# Redesigning a nanobody against a LuxR-type protein

The target is a protein from the Streptomycetaceae containing a LuxR-type helix-turn-helix domain, and the sequence may cover only part of it. The site is a mostly helical surface that mixes hydrophobic side chains with polar and charged ones.

Target sequence: MSDRGGLAVVPDIPVPNWARELERVPLLSVREGQTFALLGAGWSNRRIALRLQVTERTVKAHVASILAKLQVESRLQAGLVALSYRHLYQSTVPGRVVAG

Starting nanobody: QVQLVESGGGVVQPGRSLRLSCAASGSNGFLNEGGWYRQAPGKQRELVASINNFLLETNYADSVKGRFTISRDNSKNTMYLQMNSLKPEDTAVYYCYARRVIFRGGGTAEEYTYWGQGTQVTVSS

Predicted structure:
């Protein structure tokens, strides 16, 4: 990888593709969805708990459920999915009209 | 797929109150956004109130601000519109809606809007 006599070659780090995880976002409950969005804003469990008026224990339970439903390995990955969701949400293209 | 069932409409005198309910199928029908539009005869459908779950925002039309309150009971998967101090100009068919955003491969999002059948609110002396 590196050459001791010259500039180090930095390996290419692929941009993550969260397509499969994003498809699982509809599995979240409404409360899990609120927690998920705030994870994408980089908030701590304490800050999320204060904002949603729940305990930190409740937020930890929501995070665990989010990890399971999205099939991600960590809180960090859940936050990255949430950030990607927000960016794609802002560029939404109408799919179809559904009669109520 | 979200099915919405509205209730609570009726005929009332000015100054009185009504509470509309909108029950969604499944446990997360209002995951993205939900709210009410209304349509008076001969007029365009207009937004009355909405909750955006991911933005943690609630919005109201200026004409109802301070009189109407939107809320949600997640345990019942039901959204409510409390309508106080009703006026004749509030007479309309009220439509509950849910907006869903689905990602289907390729990095694009699809938006679907589901509507209730509408409930009549009539405010007359």
């Amino acid at each position: 990888m590196s050459d001791r006599g010259g500039l180090a070659v930095v390996p290419d780090i692929p941009v993550p593709n969260w397509a499969r995880e994003l498809e699982r976002v509809p599995l979240l409950s409404v409360r899990e969805g609120q927690t998920f969005a705030l994870l994408g804003a980089g908030w701590s469990n304490r800050r999320i708990a204060l904002r949603l008026q729940v305990t930190e224990r409740t937020v930890k339970a929501h995070v665990a459920s989010i990890l399971a439903k999205l099939q991600v390995e960590s809180r960090l990955q859940a936050g990255l999915v949430a950030l990607s969701y927000r960016h794609l949400y802002q560029s939404t293209v109408p799919g179809r009209v559904v009669a109520g | 797929q979200v099915q919405l069932v509205e209730s609570g409409g009726g005929v009332v005198q000015p100054g009185r109150s009504l509470r509309l309910s909108c029950a969604a199928s499944g446990s997360n029908g209002f995951l993205n956004e939900g709210g009410w539009y209304r349509q008076a005869p001969g007029k365009q459908r207009e937004l009355v109130a909405s909750i955006n779950n991911f933005l943690l925002e609630t919005n109201y039309a200026d004409s109802v601000k301070g009189r109407f309150t939107i809320s949600r009971d997640n345990s019942k998967n039901t959204m409510y519109l409390q309508m106080n101090s009703l006026k004749p100009e509030d007479t309309a068919v009220y439509y509950c809606y849910a907006r869903r955003v689905i990602f289907r491969g390729g990095g694009t999002a699809e938006e679907y809007t589901y509507w209730g059948q509408g409930t009549q609110v009539t405010v007359s002396s």

Each chain is numbered sequentially, with no antibody numbering scheme. All structures and effects here are computed, by comparing predicted interfaces, and none is measured.

At the start, the binder's CDR1 loop lies near target P26 and L28, CDR2 meets the helix carrying Q34 and F36, and CDR3 reaches from E23 to the target's C-terminal tail. Each mutant is made from the best design so far and compared with it.

## N32M

What happens when methionine replaces binder N32, a CDR1 residue hydrogen-bonded to target Y85? Predicted binding is sharply reduced, so the starting design stays.

M32 rests against target Y85 and Y89 but gives up the hydrogen bond. CDR1 also rearranges: binder F30 takes over from N28 in bonding to the backbone of target P26 and L28. The long side chain may be an awkward fit beside the tyrosines.

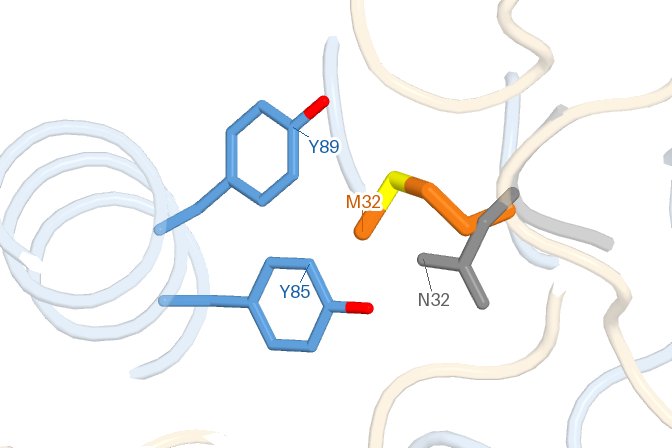
N32M beside target Y85 and Y89, with the old side chain gray, the new one orange and target residues blue. The close-ups each come from a single predicted structure, whose polar contacts are dashed; the text counts only contacts that most of the models share.

## F54W

How does a larger ring fare at binder F54, which sits in CDR2 against target G33, F36, A37 and Y85? Tryptophan is predicted to destabilize the complex severely and is dropped.

The pose shifts, and of those four partners W54 keeps only F36 and Y85. Small glycine and alanine residues leave room for a ring to lie against a helix, but this space probably suits phenylalanine's shape better.

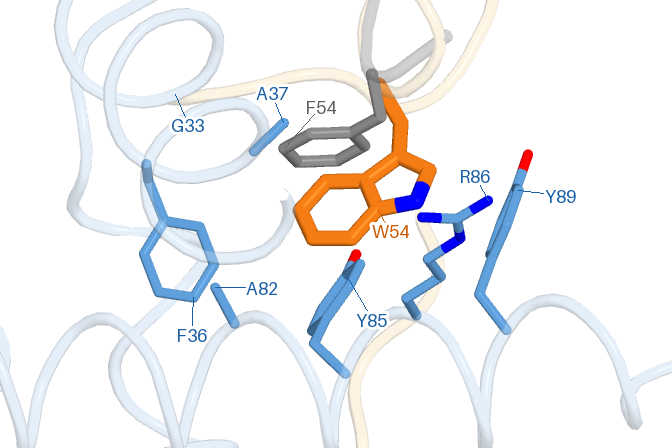
F54W with target G33, F36, A37, Y85 and their neighbors.

## T113D

Does it matter if binder T113, a CDR3 residue that only grazes target V98, becomes aspartate? The change is expected to reduce affinity and is not kept.

D113 has no lasting contact with the target. The pose moves and binder F30 again takes over N28's backbone bonds, but the contacts offer no clear explanation.

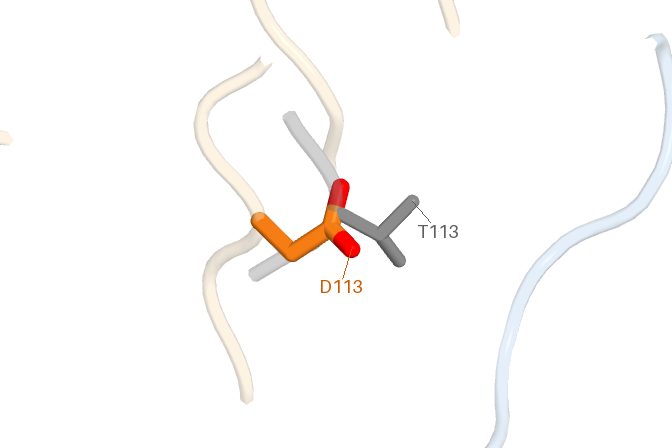
T113D, with no target residue close enough to draw.

## L56P

What does proline do in place of binder L56, the CDR2 residue nestled against target Q34, L38, R51 and L52? It is predicted to be very damaging, and leucine stays.

In a shifted pose, P56 merely brushes target R51 and R86. Proline lacks leucine's reach and restricts the backbone, so it likely both uncovers this patch and distorts the loop.

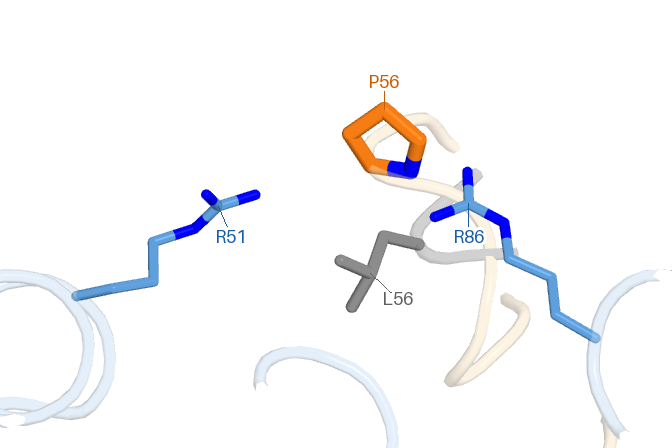
L56P near target R51 and R86, with the old binder laid onto the new pose.

## V101F and T113S

What comes of changing two CDR3 residues, binder V101 against target Y89 and T113 at the edge of target V98? Predicted binding is reduced, so neither change is adopted.

F101 still meets Y89, S113 makes no stable contact, and the pose shifts. The larger ring finds no additional partner, though either change could be responsible.

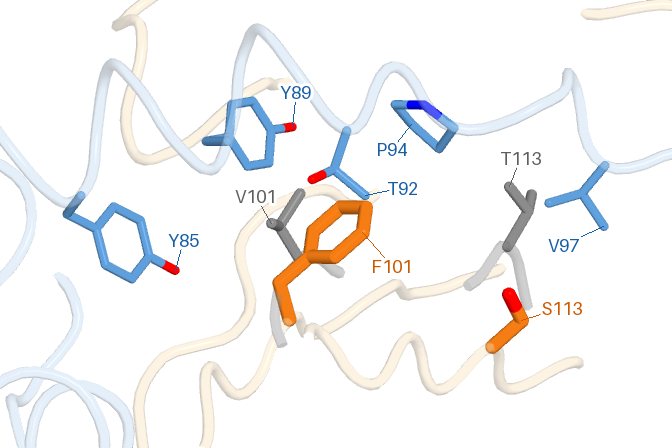
V101F and T113S with target Y85, Y89, T92, P94 and V97.

## G34T and G107R

What if two binder glycines gain side chains, G34 in CDR1 with no regular target contact and G107 in CDR3 just touching target L88? The pair is predicted to stabilize the complex, making this the best design so far.

T34 stays off the target, and R107 only skims L88 and T92. The pose shifts, with binder F30 replacing N28 at the backbone of target P26 and L28. Weaker mutants show that swap too, so it cannot be the whole explanation. Replacing glycine may stiffen the loops, but neither change can be credited alone.

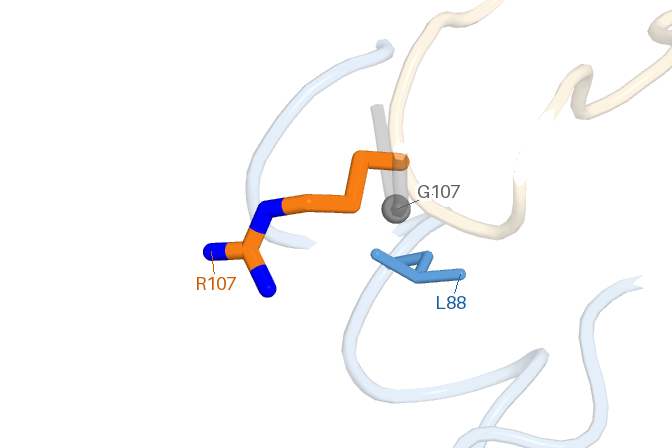
G107R beside target L88.

## G105E and R107Y

How does the CDR3 tip respond to changes at binder G105, whose backbone bonds to target E23, and R107, lightly touching target L88 and T92? Affinity is expected to fall, and both are discarded.

E105 keeps the backbone bond. Y107 hydrogen-bonds to target N17 and the W18 backbone, and lies against A19, L22 and L88. Those extra contacts may be outweighed by placing a negative charge near E23 while removing a positive one from the loop.

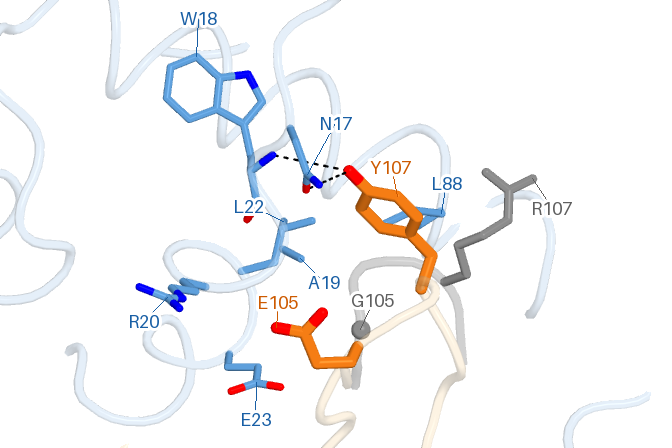
R107Y and G105E with target N17, W18, A19, L22, E23 and L88.

## N32V

What does valine do at binder N32, which now bonds to target Y85 and leans on Y89? Predicted binding is improved, and this becomes the best design so far.

V32 gives up the hydrogen bond and keeps Y89. Elsewhere, binder F30 reaches target V25 and binder N53 bonds to target Q34, while binder V101 loses Y89. A compact hydrophobic group seems to fit here better than a long one, although methionine was tried in an earlier design.

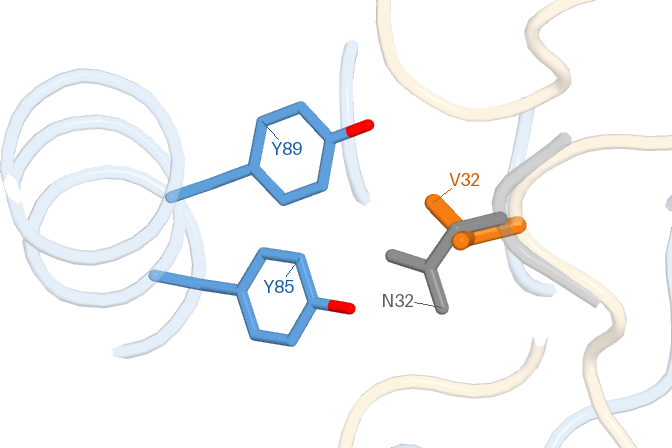
N32V beside target Y85 and Y89.

## V32A, I102M and E111Y

What follows from changing binder V32, against target Y89, together with CDR3 residues I102, against target P26, and E111, grazing target T92 to P94? The trio is predicted to be strongly destabilizing and is set aside.

A32 and M102 keep their partners, while Y111 settles along the tail and forms backbone bonds with target V93 and G95. But the pose shifts, and binder F30 loses target V25 and P26. Gains on the tail apparently do not make up for that.

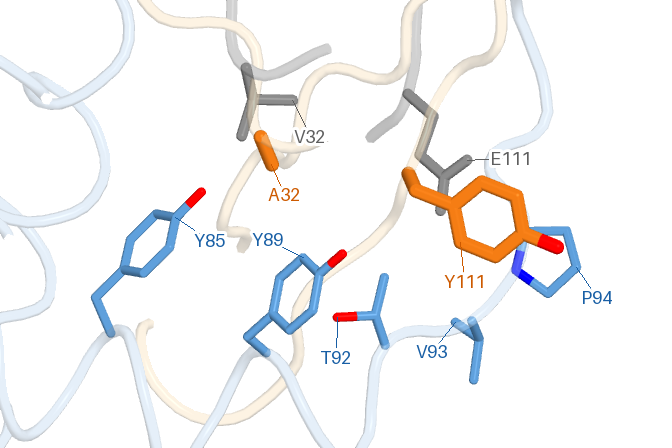
E111Y and V32A with target Y85, Y89, T92, V93 and P94.

## N28G and R104Y

Is anything at stake in binder N28, now clear of the target in CDR1, and R104, in faint contact with target E23 from CDR3? Predicted binding is reduced, so both changes are left behind.

G28 makes no steady contact, and Y104 lies against E23. Losing a positive charge near that glutamate may cost something, as may a more flexible CDR1.

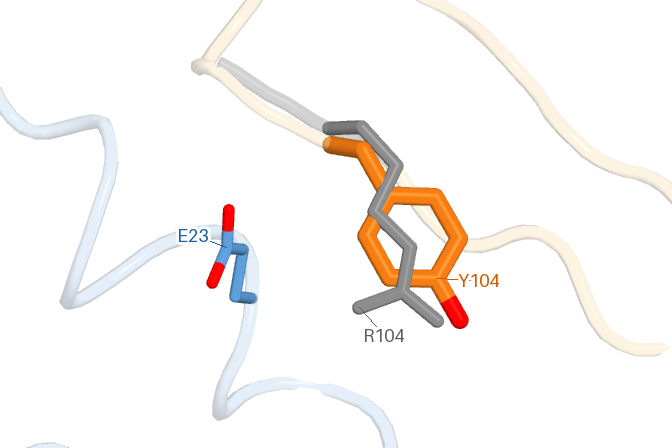
R104Y beside target E23.

## F54V and L56I

How do branched side chains fare at binder F54, now on target F36, A37, Y85 and R86, and L56, on target Q34, L38 and R51? They are expected to reduce affinity greatly and are not carried forward.

V54 leaves F36 and A37 and sits on Y85, R86 and Y89, while I56 retains only L38. Binder F30 loses several contacts too. Hydrophobicity alone seems insufficient in CDR2, where reach and shape probably count.

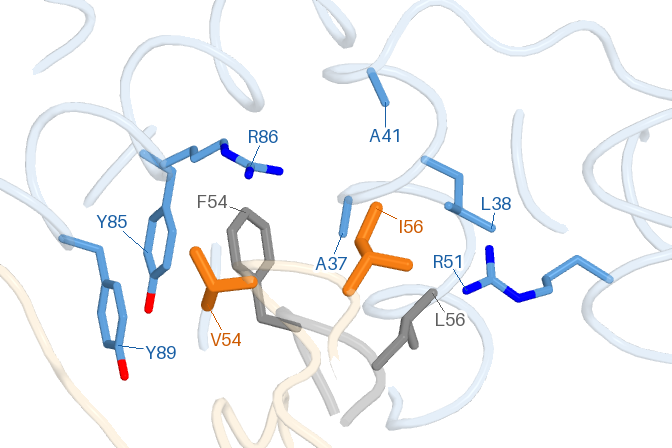
F54V and L56I with target A37, L38, R51, Y85, R86 and Y89.

## F54W and R107H

What happens when tryptophan at binder F54, on target F36, A37, Y85 and R86, is paired with histidine at R107, on the fringe of target L88 and T92? Predicted binding drops steeply, and the pair is dropped.

H107 remains peripheral. W54 keeps all four partners and adds target A82, yet binder F30 loses target V25, P26 and L28. As with F54W alone, the bigger ring may disturb how the neighboring loop sits.

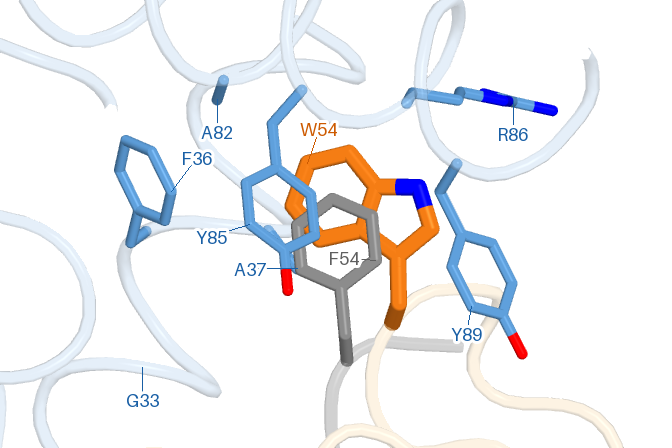
F54W with target F36, A37, A82, Y85, R86 and their neighbors.

## R100K, I102T and A109L

What about three CDR3 changes, at binder R100 and I102, both against target P26, and A109, just reaching target T92? Together they are predicted to be advantageous, giving a new best design so far.

K100 comes away from the target, T102 keeps P26, and L109 makes fuller contact with T92. Binder V101 regains target Y89 and adds a backbone bond to Y85, while binder L31 meets target V30. CDR3 may be seated more snugly, though the three contributions cannot be separated.

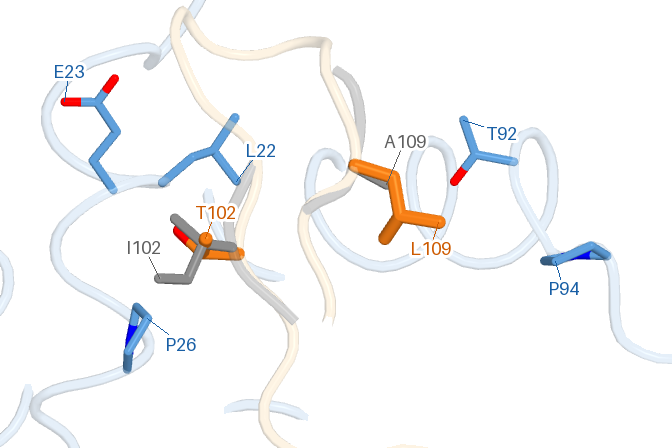
I102T and A109L with target L22, E23, P26, T92 and P94.

## F54Q, L56Y and V101E

What if more polar residues replace binder F54, L56 and V101, which between them cover target Q34, F36, A37, L38, R51, Y85, R86 and Y89? The combination is predicted to be highly damaging and goes no further.

No reliable binding pose emerges, so new contacts cannot be assigned. Disturbing three hydrophobic contact points at once probably removes too much support.

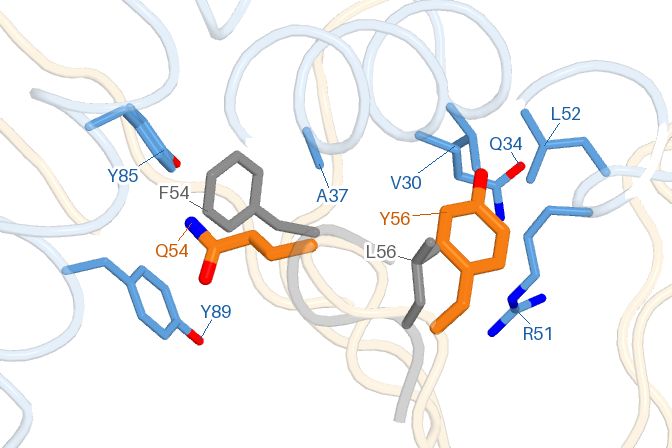
F54Q and L56Y near target Q34, A37, R51 and Y85, with the mutant laid onto the earlier design's pose.

## G105N and G106V

Can side chains be added at binder G105, backbone-bonded to target E23, and G106, which skims target A19, L22, E23 and L88? The pair is predicted to destabilize the complex, and the glycines stay.

N105 preserves the bond, and V106 touches target N17. The CDR3 tip may need glycine's flexibility or small size to turn so close to this helix.

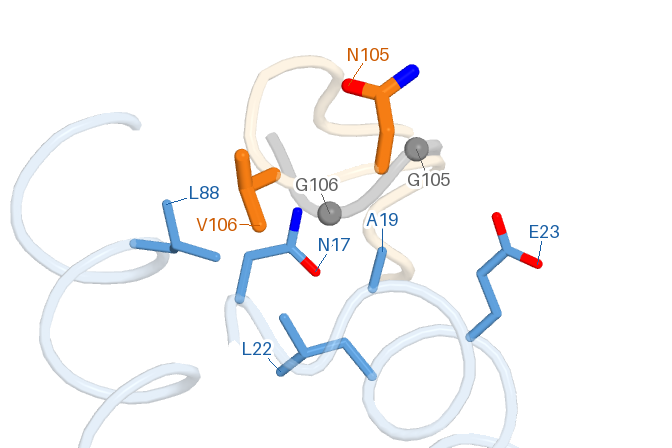
G106V and G105N with target N17, A19, L22, E23 and L88.

## F30M and V101D

What is the effect of replacing binder F30, spread across target V25, P26, L28, V30 and G33, along with V101, at target Y85 and Y89? A large loss of affinity is expected, so neither is kept.

The mutant has no convincing docked position. Methionine lacks the flat ring and aspartate brings charge to an aromatic patch, so both are plausible contributors.

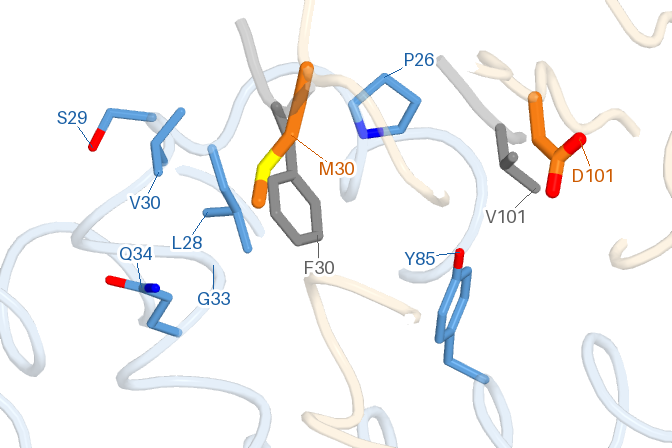
F30M and V101D with target P26, L28, V30, G33 and Y85.

## V32A, F54G and T102N

How does the interface respond to changing binder V32 on target Y89, F54 on target F36, A37, Y85 and R86, and T102 on target P26? Predicted binding is greatly reduced, and all three are rejected.

N102 keeps P26, but A32 and G54 make only glancing contacts. The pose shifts, and binder F30, L31 and N53 all lose target V30. Trimming two hydrophobic side chains likely leaves the interface underfilled.

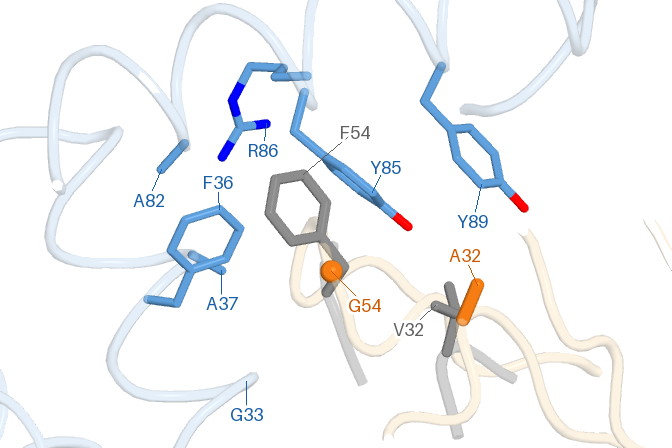
F54G and V32A with target F36, A37, Y85, R86 and Y89.

## F30M, L31N and F54W

What happens when binder F30, bridging target V25 to G33, changes together with L31, on target V30, and F54, between target F36 and Y85? The set is predicted to destabilize the complex badly and is abandoned.

Its pose is too uncertain to read contacts from. F54W is already unfavorable alone in the starting design, so this says little about the two CDR1 changes.

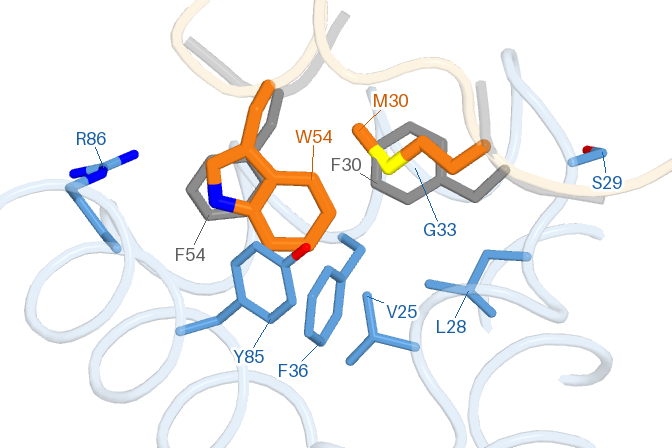
F30M and F54W with target V25, L28, G33, F36 and Y85.

## F54L and V101D

What does leucine at binder F54, on target F36, A37, Y85 and R86, do alongside aspartate at V101, next to target Y85 and Y89? Affinity is expected to decline, and the best design so far stands.

L54 touches only Y85 and Y89. D101 rests on Y85 and hydrogen-bonds to it, so aspartate here can be accommodated in a defined pose. Binder F30 loses target V25, P26 and V30, suggesting a looser hold around the helix carrying F36.

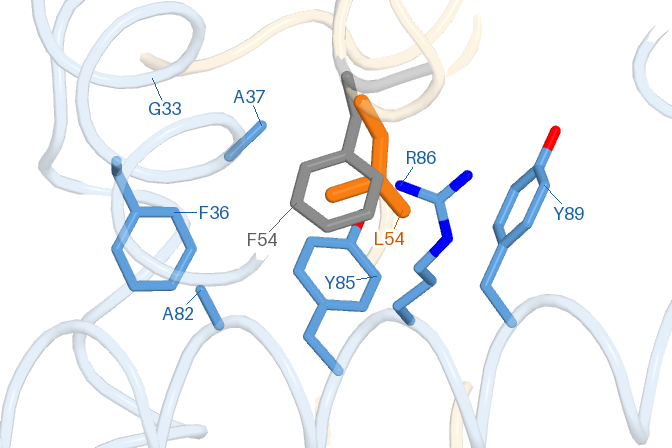
F54L with target F36, A37, Y85, R86 and Y89.

## The final design

The overall best carries N32V, G34T, R100K, I102T, G107R and A109L. Its predicted binding is far better than the starting design's, and its modelled interface is a confident one.

Final sequence: QVQLVESGGGVVQPGRSLRLSCAASGSNGFLVETGWYRQAPGKQRELVASINNFLLETNYADSVKGRFTISRDNSKNTMYLQMNSLKPEDTAVYYCYARKVTFRGGRTLEEYTYWGQGTQVTVSS

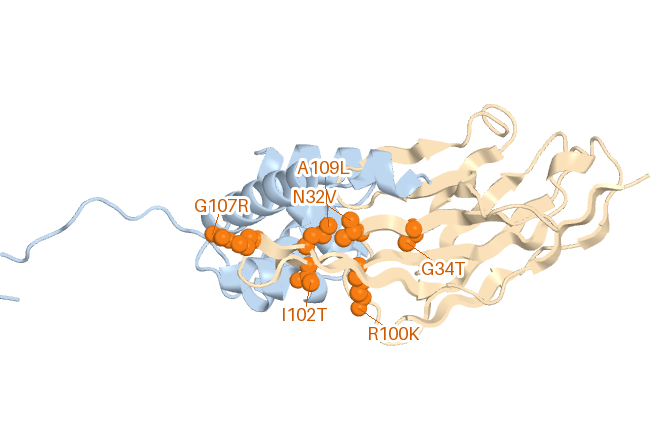
The final complex, with the target pale blue, the binder pale orange and side chains that differ from the start as orange spheres.

## What this target wants from a binder

The predictions favor hydrophobic side chains of well-matched size. In CDR2, phenylalanine at binder position 54 spans target F36, A37, Y85 and R86, and leucine at 56 reaches target Q34, L38 and R51. Every mutant altering either does worse, though only F54W and L56P are tested alone.

In CDR1, the favored arrangement lays binder F30 across target V25, P26, L28, V30 and G33, with backbone bonds to P26 and L28. Target Y85 and Y89 form another hub, surrounded by compact valines at binder 32 and 101, the ring of F103 and a hydrogen bond from N52. Binder N53 adds a bond to target Q34.

At the CDR3 edge, the predictions lean toward glycines at 105 and 106, arginines at 104 and 107, and leucine at 109 against target T92, although that evidence comes from combined changes. They argue against resizing F54, proline at 56, methionine at 32 and probably acidic residues at 101 or near target E23. Extra contacts at the rim bring no predicted gain when they come with a weaker hold at the center.